User: The target is indole-3-glycerol phosphate synthase: MTTILDQIFEEKRRDVNQLKMTLPVDELRKMVKDVPSCGDFKGALAGRECAVIAEVKFRSPSKGPLKKDLDPALIAESYEQNGAAAISVLTDRTFFGGEKLNLNIIRRVVALPLLRKDFILDAWQIYESRMLGADAILLIVAMLGENQLQEYLDLASALGMAALVEVHDRGELERALAAGADIVGINNRDLKTFVTDLNTSLELIGFIPRDRIAVTESGIRSREDIERLMAAGIGAFLIGETLMTAPDIGKKLRELLGNEGVAP

The starting nanobody is: EVQLVESGGGLVQPGGSLTLSCAASGFTFSFYIMAWYRQAPGKKRELVAGVSSGGFTQYMDSVKGRFTISRDNAKNSVYLQMNSLRAEDTAVYYCAAIELDDLYYDYWGQGTLVTVSS

The predicted pose of the binder on its target:
Amino acid sequence: MTTILDQIFEEKRRDVNQLKMTLPVDELRKMVKDVPSCGDFKGALAGRECAVIAEVKFRSPSKGPLKKDLDPALIAESYEQNGAAAISVLTDRTFFGGEKLNLNIIRRVVALPLLRKDFILDAWQIYESRMLGADAILLIVAMLGENQLQEYLDLASALGMAALVEVHDRGELERALAAGADIVGINNRDLKTFVTDLNTSLELIGFIPRDRIAVTESGIRSREDIERLMAAGIGAFLIGETLMTAPDIGKKLRELLGNEGVAP
Amino acid sequence: EVQLVESGGGLVQPGGSLTLSCAASGFTFSFYIMAWYRQAPGKKRELVAGVSSGGFTQYMDSVKGRFTISRDNAKNSVYLQMNSLRAEDTAVYYCAAIELDDLYYDYWGQGTLVTVSS
């Protein structure tokens, strides 16, 4: 065992294998036939100069300014009303304190595209994501083989979902682009050392073709951070803790958007 | 107020042992990966060891088999048992609370000096 992340992935694999024994993929395939068409996650990001993917997150590490008694529906409605381009929903209970049911809850109250933020390592989870009402999934290059990444991108596309393909370095970026990734998430946190550096986004953006969408994941605390990244050519930002710890979530989102997100 | 307070550093001979302790307060300890970093003079800070709330551990290659990280969630404490110490282990050791999803809520201690010298 080499890293905490490797051990997290193996635990997740065991959980998924048990779920597959209880609900076979063939039943999921039948269930997804009745799910409404996906929202346009890619278009939502591309249609904005500054696109925020606002994350619903209940496991707050800090005491203080955020009141945590709001339900996922109220948080999602506030994000939609205050200019989010899309909503990220944490669905891993063990490592993020997320919940799969939150996708269903949020889907019912907002029209924005929904990204399922979880550890996808089996095709079963891609079918599950579609059934739960996700419009996009997260694929982490560091945890997927070359053939798996291609296979999962193709499956997501066949189901009408977008994929946010997360990379940490140049080698992973090259793999993502070779697999045909349309939306590339740059995680500024090194998953082996946990060191975070916004320069990772600044260095990698130059290697991403202009016809692809670049998303910065982690490391966004302020409007100043966003402006710095926008100046380098990055127009989309996945933001969670900064929003969820603010005294007024809607006001914080408007601030990060440069007040351009004020709802009519 | 968030606090991470390290203790247990000191002067030790090569081949000796030390136990570092870190007491945490002011945040929900079980939500964090707890870690020890070190920084030698003129060098970048580097991850020595980490432990998740569920007990998954990670070590840098040069300390595997010599160092053991552990945590006590009931006491909001993390420990680093350092055995078979070498001169190159000389550094200031920092306790950190690392949030996996978002950068700006990582917390750091003030550090404790470990000197390995004959």

Advisor: All structures and binding outcomes here are computational predictions, and none has been measured.

User: Numbering each chain sequentially, the first step mutates the nanobody's CDR2: serine 52 to asparagine and phenylalanine 56 to arginine. Ser52 grazes target Ile4, while Phe56 rests against target Gln7, Ile8, Glu11 and Phe95. What happens?

Advisor: The modelled interface deteriorates sharply, so the starting design remains the parent. The variant cannot be placed reliably. Arginine may suit this partly hydrophobic patch poorly, but either mutation could be responsible.

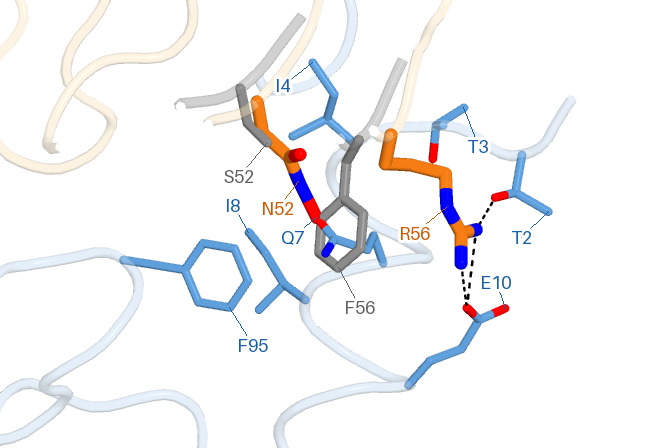
Serine 52 to asparagine and phenylalanine 56 to arginine near target Ile4, Ile8 and Phe95, with old side chains gray, new ones orange and target residues blue. The close-ups each come from a single predicted structure, whose polar contacts are dashed; a bond that most other predictions lack is treated as absent in the text.

User: What about aspartate 102 to asparagine in CDR3? Asp102 only brushes target Lys57, Gly219, Gly240 and Glu241.

Advisor: This is a much better predicted binder and becomes the parent. Asn102 hydrogen-bonds to target Lys117, Asn187, Glu217 and Ser218. A neutral amide both donates and accepts hydrogen bonds, which probably suits a pocket where Glu217 would repel aspartate.

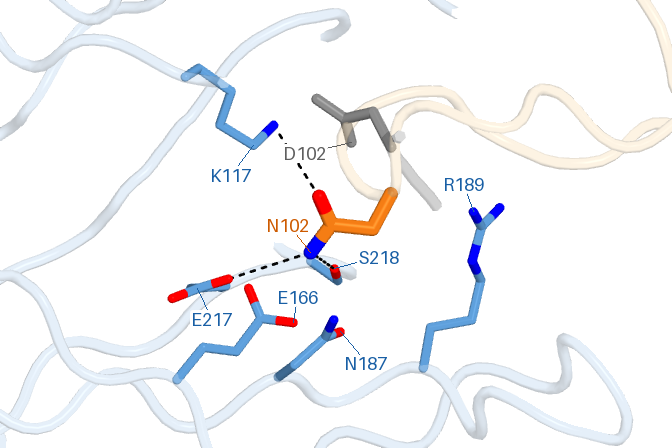
Aspartate 102 to asparagine near target Lys117, Asn187, Glu217 and Ser218, with the old binder overlaid on the new pose.

User: Next come tyrosine 104 to glycine and tyrosine 105 to phenylalanine in CDR3. Tyr104 contacts target Lys57, Arg59 and Pro61; Tyr105 lies against target Arg221 and Glu241 and hydrogen-bonds to Thr242.

Advisor: The modelled interface improves, and both are kept. Gly104 makes little contact, while Phe105 covers target Arg221, Glu241, Thr242 and Thr245. Glycine may let the loop settle more comfortably, though neither mutation is tested alone.

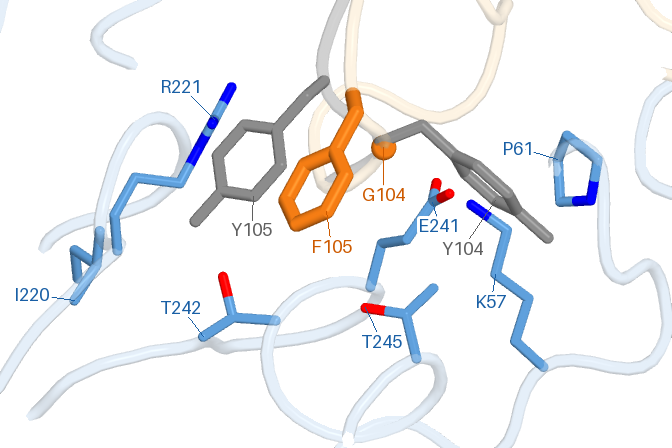
Tyrosine 104 to glycine and tyrosine 105 to phenylalanine near target Pro61, Arg221 and Glu241.

User: And aspartate 106 to glutamate? This CDR3 residue hardly reaches target Arg189 and Phe194.

Advisor: Predicted binding is essentially unchanged, so the parent stays. The longer side chain forms a salt bridge with target Arg189 and a hydrogen bond to Thr196. These may only repay the cost of shedding water.

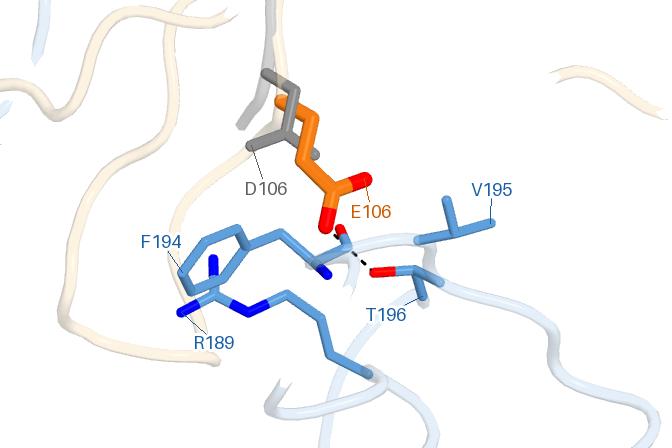
Aspartate 106 to glutamate beside target Arg189, Phe194 and Thr196.

User: What does phenylalanine 105 to threonine do, replacing the ring against target Arg221, Glu241, Thr242 and Thr245?

Advisor: It gives a poorer predicted binder and is dropped. Only the backbone hydrogen bond to target Glu241 survives there, suggesting threonine is too small to cover the surface.

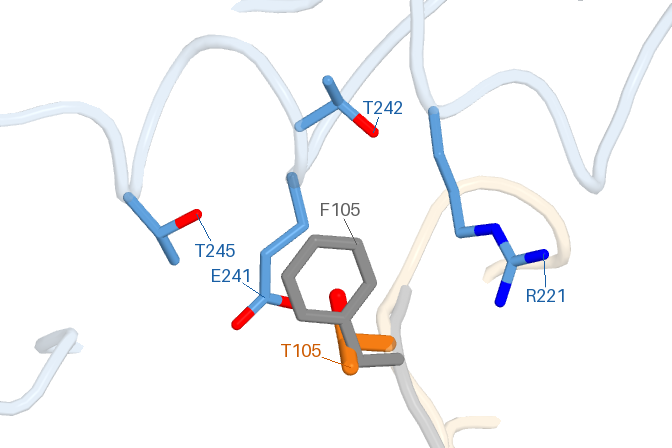
Phenylalanine 105 to threonine near target Arg221, Glu241, Thr242 and Thr245.

User: Now take glycine 54 to glutamine and phenylalanine 56 to tyrosine in CDR2, with leucine 100 to isoleucine in CDR3. Gly54 has no consistent partner, Phe56 meets target Gln7, Ile8 and Glu11, and Leu100 nestles among target Ile8, Phe95, Phe96 and Phe119.

Advisor: Together they improve the modelled interface, and all three carry forward. Gln54 reaches target Phe95, Tyr56 adds a hydrogen bond to target Glu11, and Ile100 keeps leucine's contacts. The added CDR2 contacts are a plausible cause, but this step cannot assign credit.

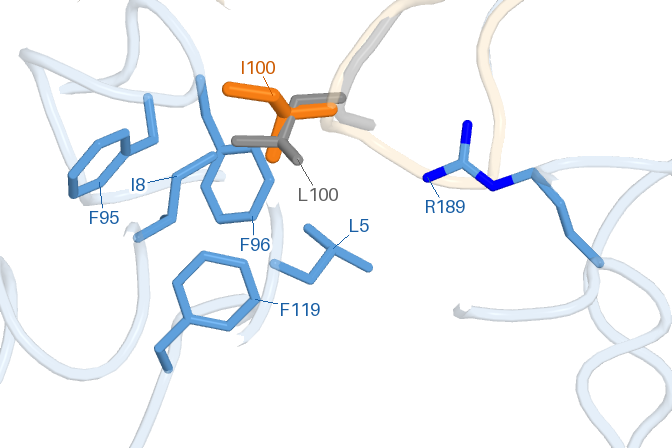
Leucine 100 to isoleucine among target Ile8, Phe95, Phe96 and Phe119.

User: How about aspartate 101 to phenylalanine and leucine 103 to serine in CDR3? Asp101 forms salt bridges with target Lys57 and Lys117, close to Glu55. Leu103 fits against target Glu55, Glu217, Leu238 and Gly240.

Advisor: The result is a far poorer predicted binder, and neither is kept. Phe101 finds hydrophobic neighbours, including target Phe119 and Leu138, and Ser103 hydrogen-bonds to target Glu55. These apparently cannot replace the salt bridges and leucine's packing.

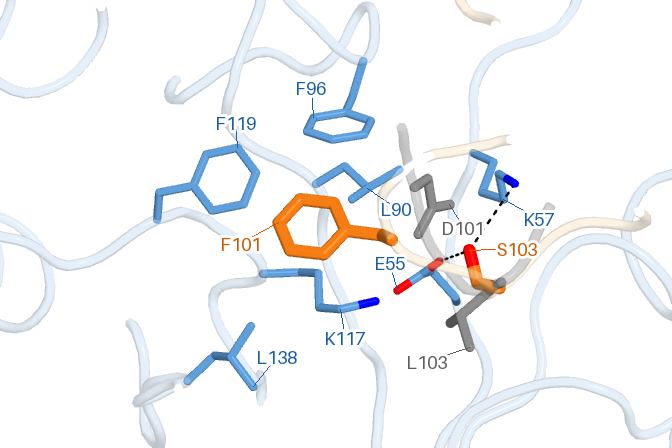
Aspartate 101 to phenylalanine and leucine 103 to serine near target Glu55, Lys57 and Lys117.

User: In CDR1, what follows from phenylalanine 31 to aspartate and tyrosine 32 to isoleucine? Phe31 leans on target Arg59, and Tyr32 skims target Pro61.

Advisor: The modelled interface deteriorates greatly, leaving the parent in place. Ile32 meets target Pro61, but Asp31 forms no salt bridge with target Arg59 and nearly loses contact. That arginine may favor a ring over an opposite charge.

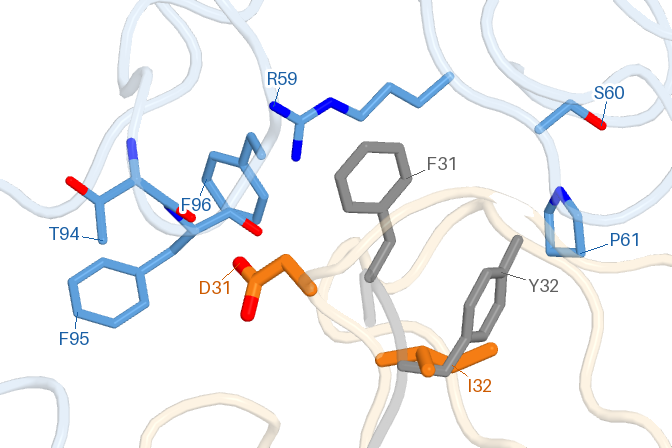
Phenylalanine 31 to aspartate and tyrosine 32 to isoleucine near target Arg59 and Pro61.

User: Consider threonine 57 to leucine in CDR2 with asparagine 102 to leucine. Thr57's backbone bonds to target Gln7, and Asn102 bonds to target Lys117, Asn187, Glu217 and Ser218.

Advisor: This much poorer predicted binder is discarded. Both positions keep their backbone bonds, and Leu102 touches target Asn187, Arg189 and Leu191. Losing the amide's hydrogen bonds is the likelier cause, although it is not isolated.

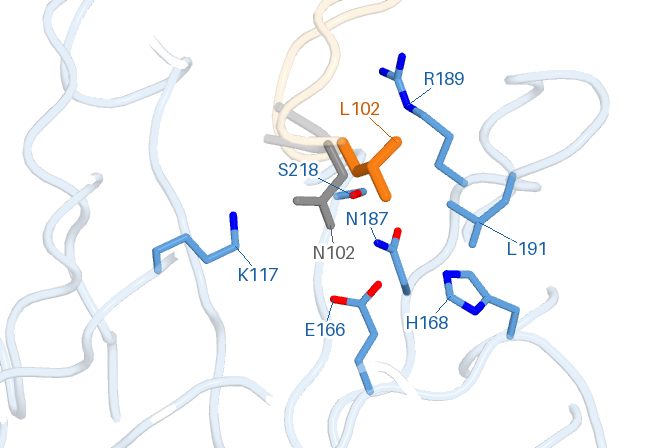
Asparagine 102 to leucine near target Lys117, Asn187, Arg189 and Leu191.

User: What of glycine 26 to alanine and phenylalanine 27 to leucine in CDR1? Gly26 grazes target Pro61 and Ser62, and Phe27 rests on that proline.

Advisor: The modelled interface holds level, and the parent is retained. Ala26 remains peripheral and Leu27 still meets target Pro61, so this contact seems not to need a ring.

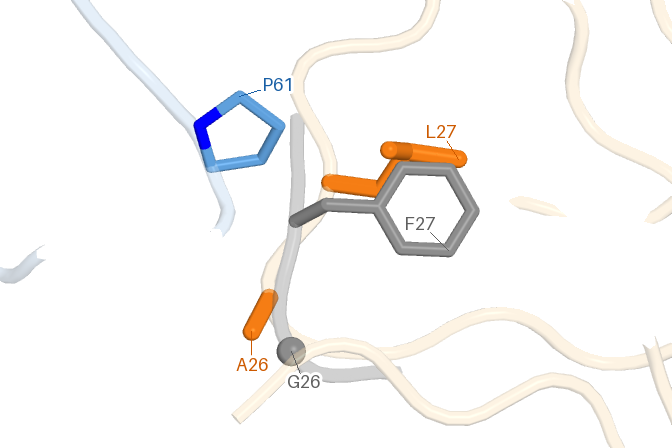
Glycine 26 to alanine and phenylalanine 27 to leucine beside target Pro61.

User: And glutamine 58 to tryptophan in CDR2? Gln58 lies against target Thr3 and Ile4 and hydrogen-bonds to the target backbone at Ile4 and Lys192.

Advisor: It is a far poorer predicted binder and is dropped. No dependable pose emerges. The bulky ring probably cannot fit or bridge the two backbone segments as glutamine does.

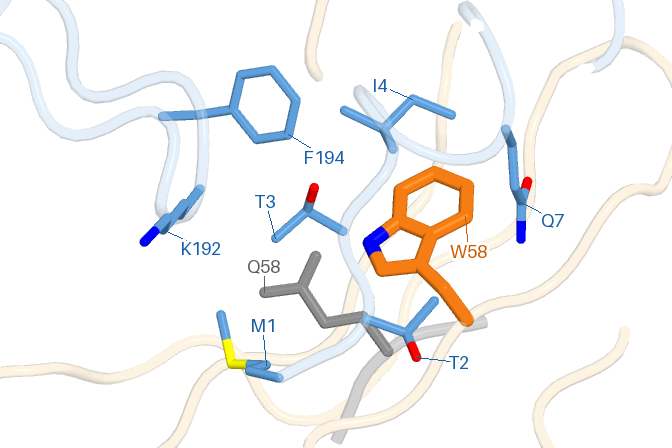
Glutamine 58 to tryptophan near target Thr3, Ile4 and Lys192.

User: What about reverting isoleucine 100 to leucine, amid target Ile8, Phe95, Phe96 and Phe119?

Advisor: Predicted binding is about the same, so Ile100 stays. Leucine makes the same contacts, suggesting that the earlier triple mutation's gain comes from Gln54, Tyr56 or both.

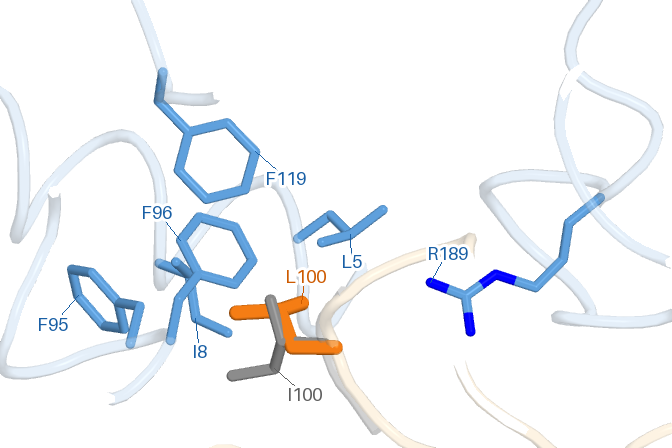
Isoleucine 100 to leucine among target Ile8, Phe95, Phe96 and Phe119.

User: Next are phenylalanine 27 to tyrosine, phenylalanine 31 to tyrosine and tyrosine 56 to threonine. Their respective target partners are Pro61, Arg59 and the helix bearing Gln7, Ile8 and Glu11.

Advisor: The modelled interface deteriorates markedly, and none is kept. Tyr27 loosens from the proline, while Tyr31 holds the arginine. Thr56 bonds to target Gln7 but loses Ile8 and Glu11, so reduced helix coverage may contribute.

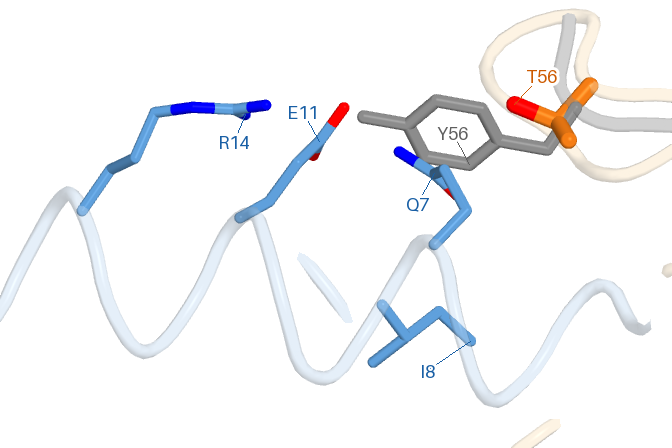
Tyrosine 56 to threonine near target Gln7, Ile8 and Glu11.

User: How do phenylalanine 27 to leucine, tyrosine 32 to alanine and aspartate 101 to asparagine fare? Both rings sit by target Pro61, and Asp101 pairs with target Lys57 and Lys117.

Advisor: They make a much poorer predicted binder, so the parent stands. The variant's placement is uncertain. Since Leu27 is tolerated in an earlier step, suspicion falls on the lost charge, though Ala32 could also matter.

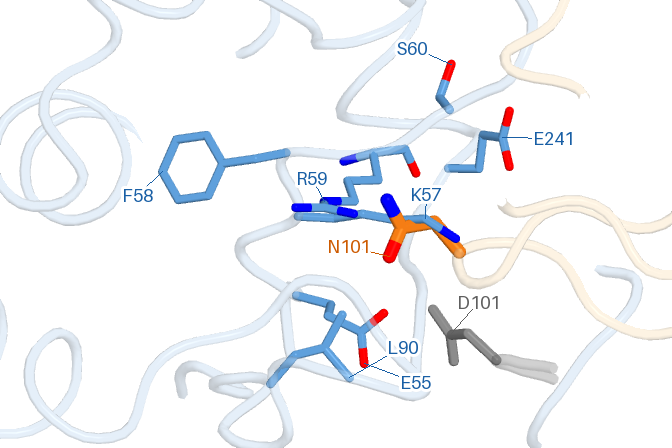
Aspartate 101 to asparagine near target Glu55 and Lys57, with the variant overlaid on the parent's pose.

User: What about glutamine 54 to tyrosine and phenylalanine 105 to histidine? Gln54 touches target Phe95, and Phe105 covers target Arg221, Glu241 and Thr242.

Advisor: Neither carries forward, as the modelled interface deteriorates steeply. Tyr54 adds contact with target Thr94, and His105 keeps its packing while gaining hydrogen bonds to target Thr242. The contacts do not explain the loss.

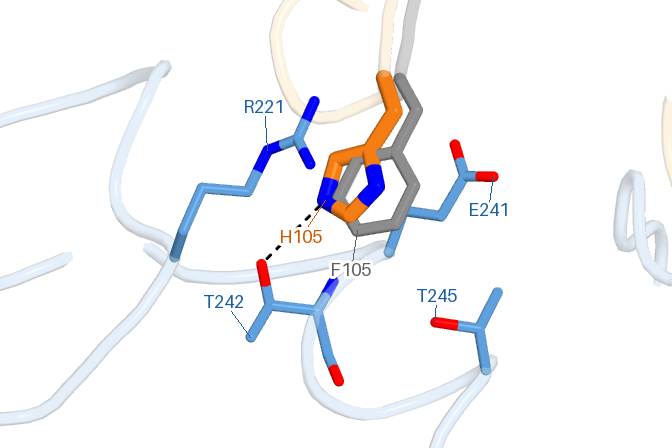
Phenylalanine 105 to histidine near target Arg221, Glu241 and Thr242.

User: And tyrosine 32 to glutamine, tyrosine 59 to isoleucine and tyrosine 107 to asparagine, one in each CDR? Tyr32 brushes target Pro61, Tyr59 grazes target Met1, and Tyr107 rests on target Pro61.

Advisor: This is a far poorer predicted binder and is set aside. Ile59 stays marginal, while Gln32 and Asn107 lose the proline. Binder Ile100 and Asn102 also lose contacts, so the tyrosines may help position CDR3.

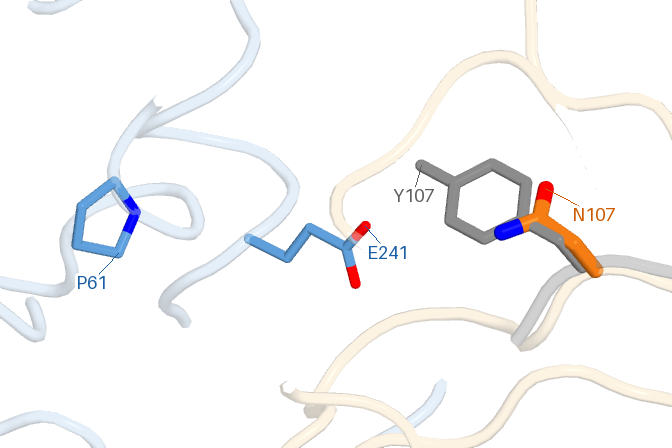
Tyrosine 107 to asparagine near target Pro61 and Glu241.

User: Which design is best overall?

Advisor: The current parent, carrying Gln54, Tyr56, Ile100, Asn102, Gly104 and Phe105, is a far better predicted binder than the start, with a confidently modelled interface.

Its sequence is: EVQLVESGGGLVQPGGSLTLSCAASGFTFSFYIMAWYRQAPGKKRELVAGVSSQGYTQYMDSVKGRFTISRDNAKNSVYLQMNSLRAEDTAVYYCAAIEIDNLGFDYWGQGTLVTVSS

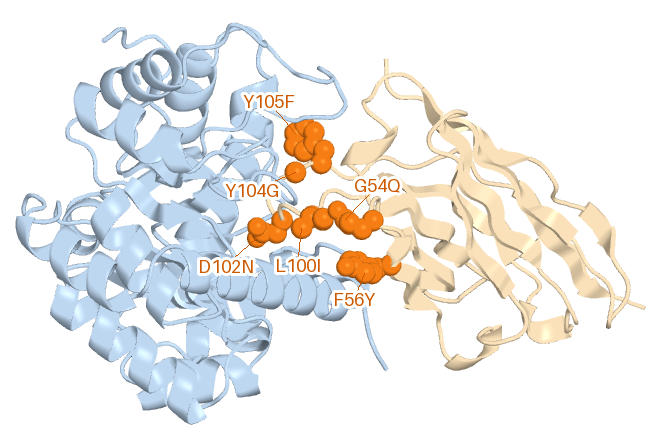
The final complex, with the target pale blue, the binder pale orange and mutated side chains as orange spheres.

User: What does this target want from a binder?

Advisor: The predictions favor a CDR3 matched to a chemically mixed pocket. The clearest preference is for a neutral amide at binder position 102, bonding to target Lys117, Asn187, Glu217 and Ser218. Isoleucine or leucine at 100 suits the target's phenylalanine cluster, and phenylalanine at 105 covers the surface around target Glu241. Combined mutations also point to aspartate at 101 for the two target lysines, and leucine at 103.

Elsewhere on the binder, the predictions favor glutamine at 58 to bridge the target backbone and, less certainly, tyrosine at 56 against the target helix and rings at 31, 32 and 107 around target Arg59 and Pro61.

They argue against tryptophan at 58, threonine at 105 and aspartate at 102, and probably against replacing the polar residues at 101 and 102 with hydrophobic ones. Extra hydrogen bonds or salt bridges alone do not ensure a better predicted binder.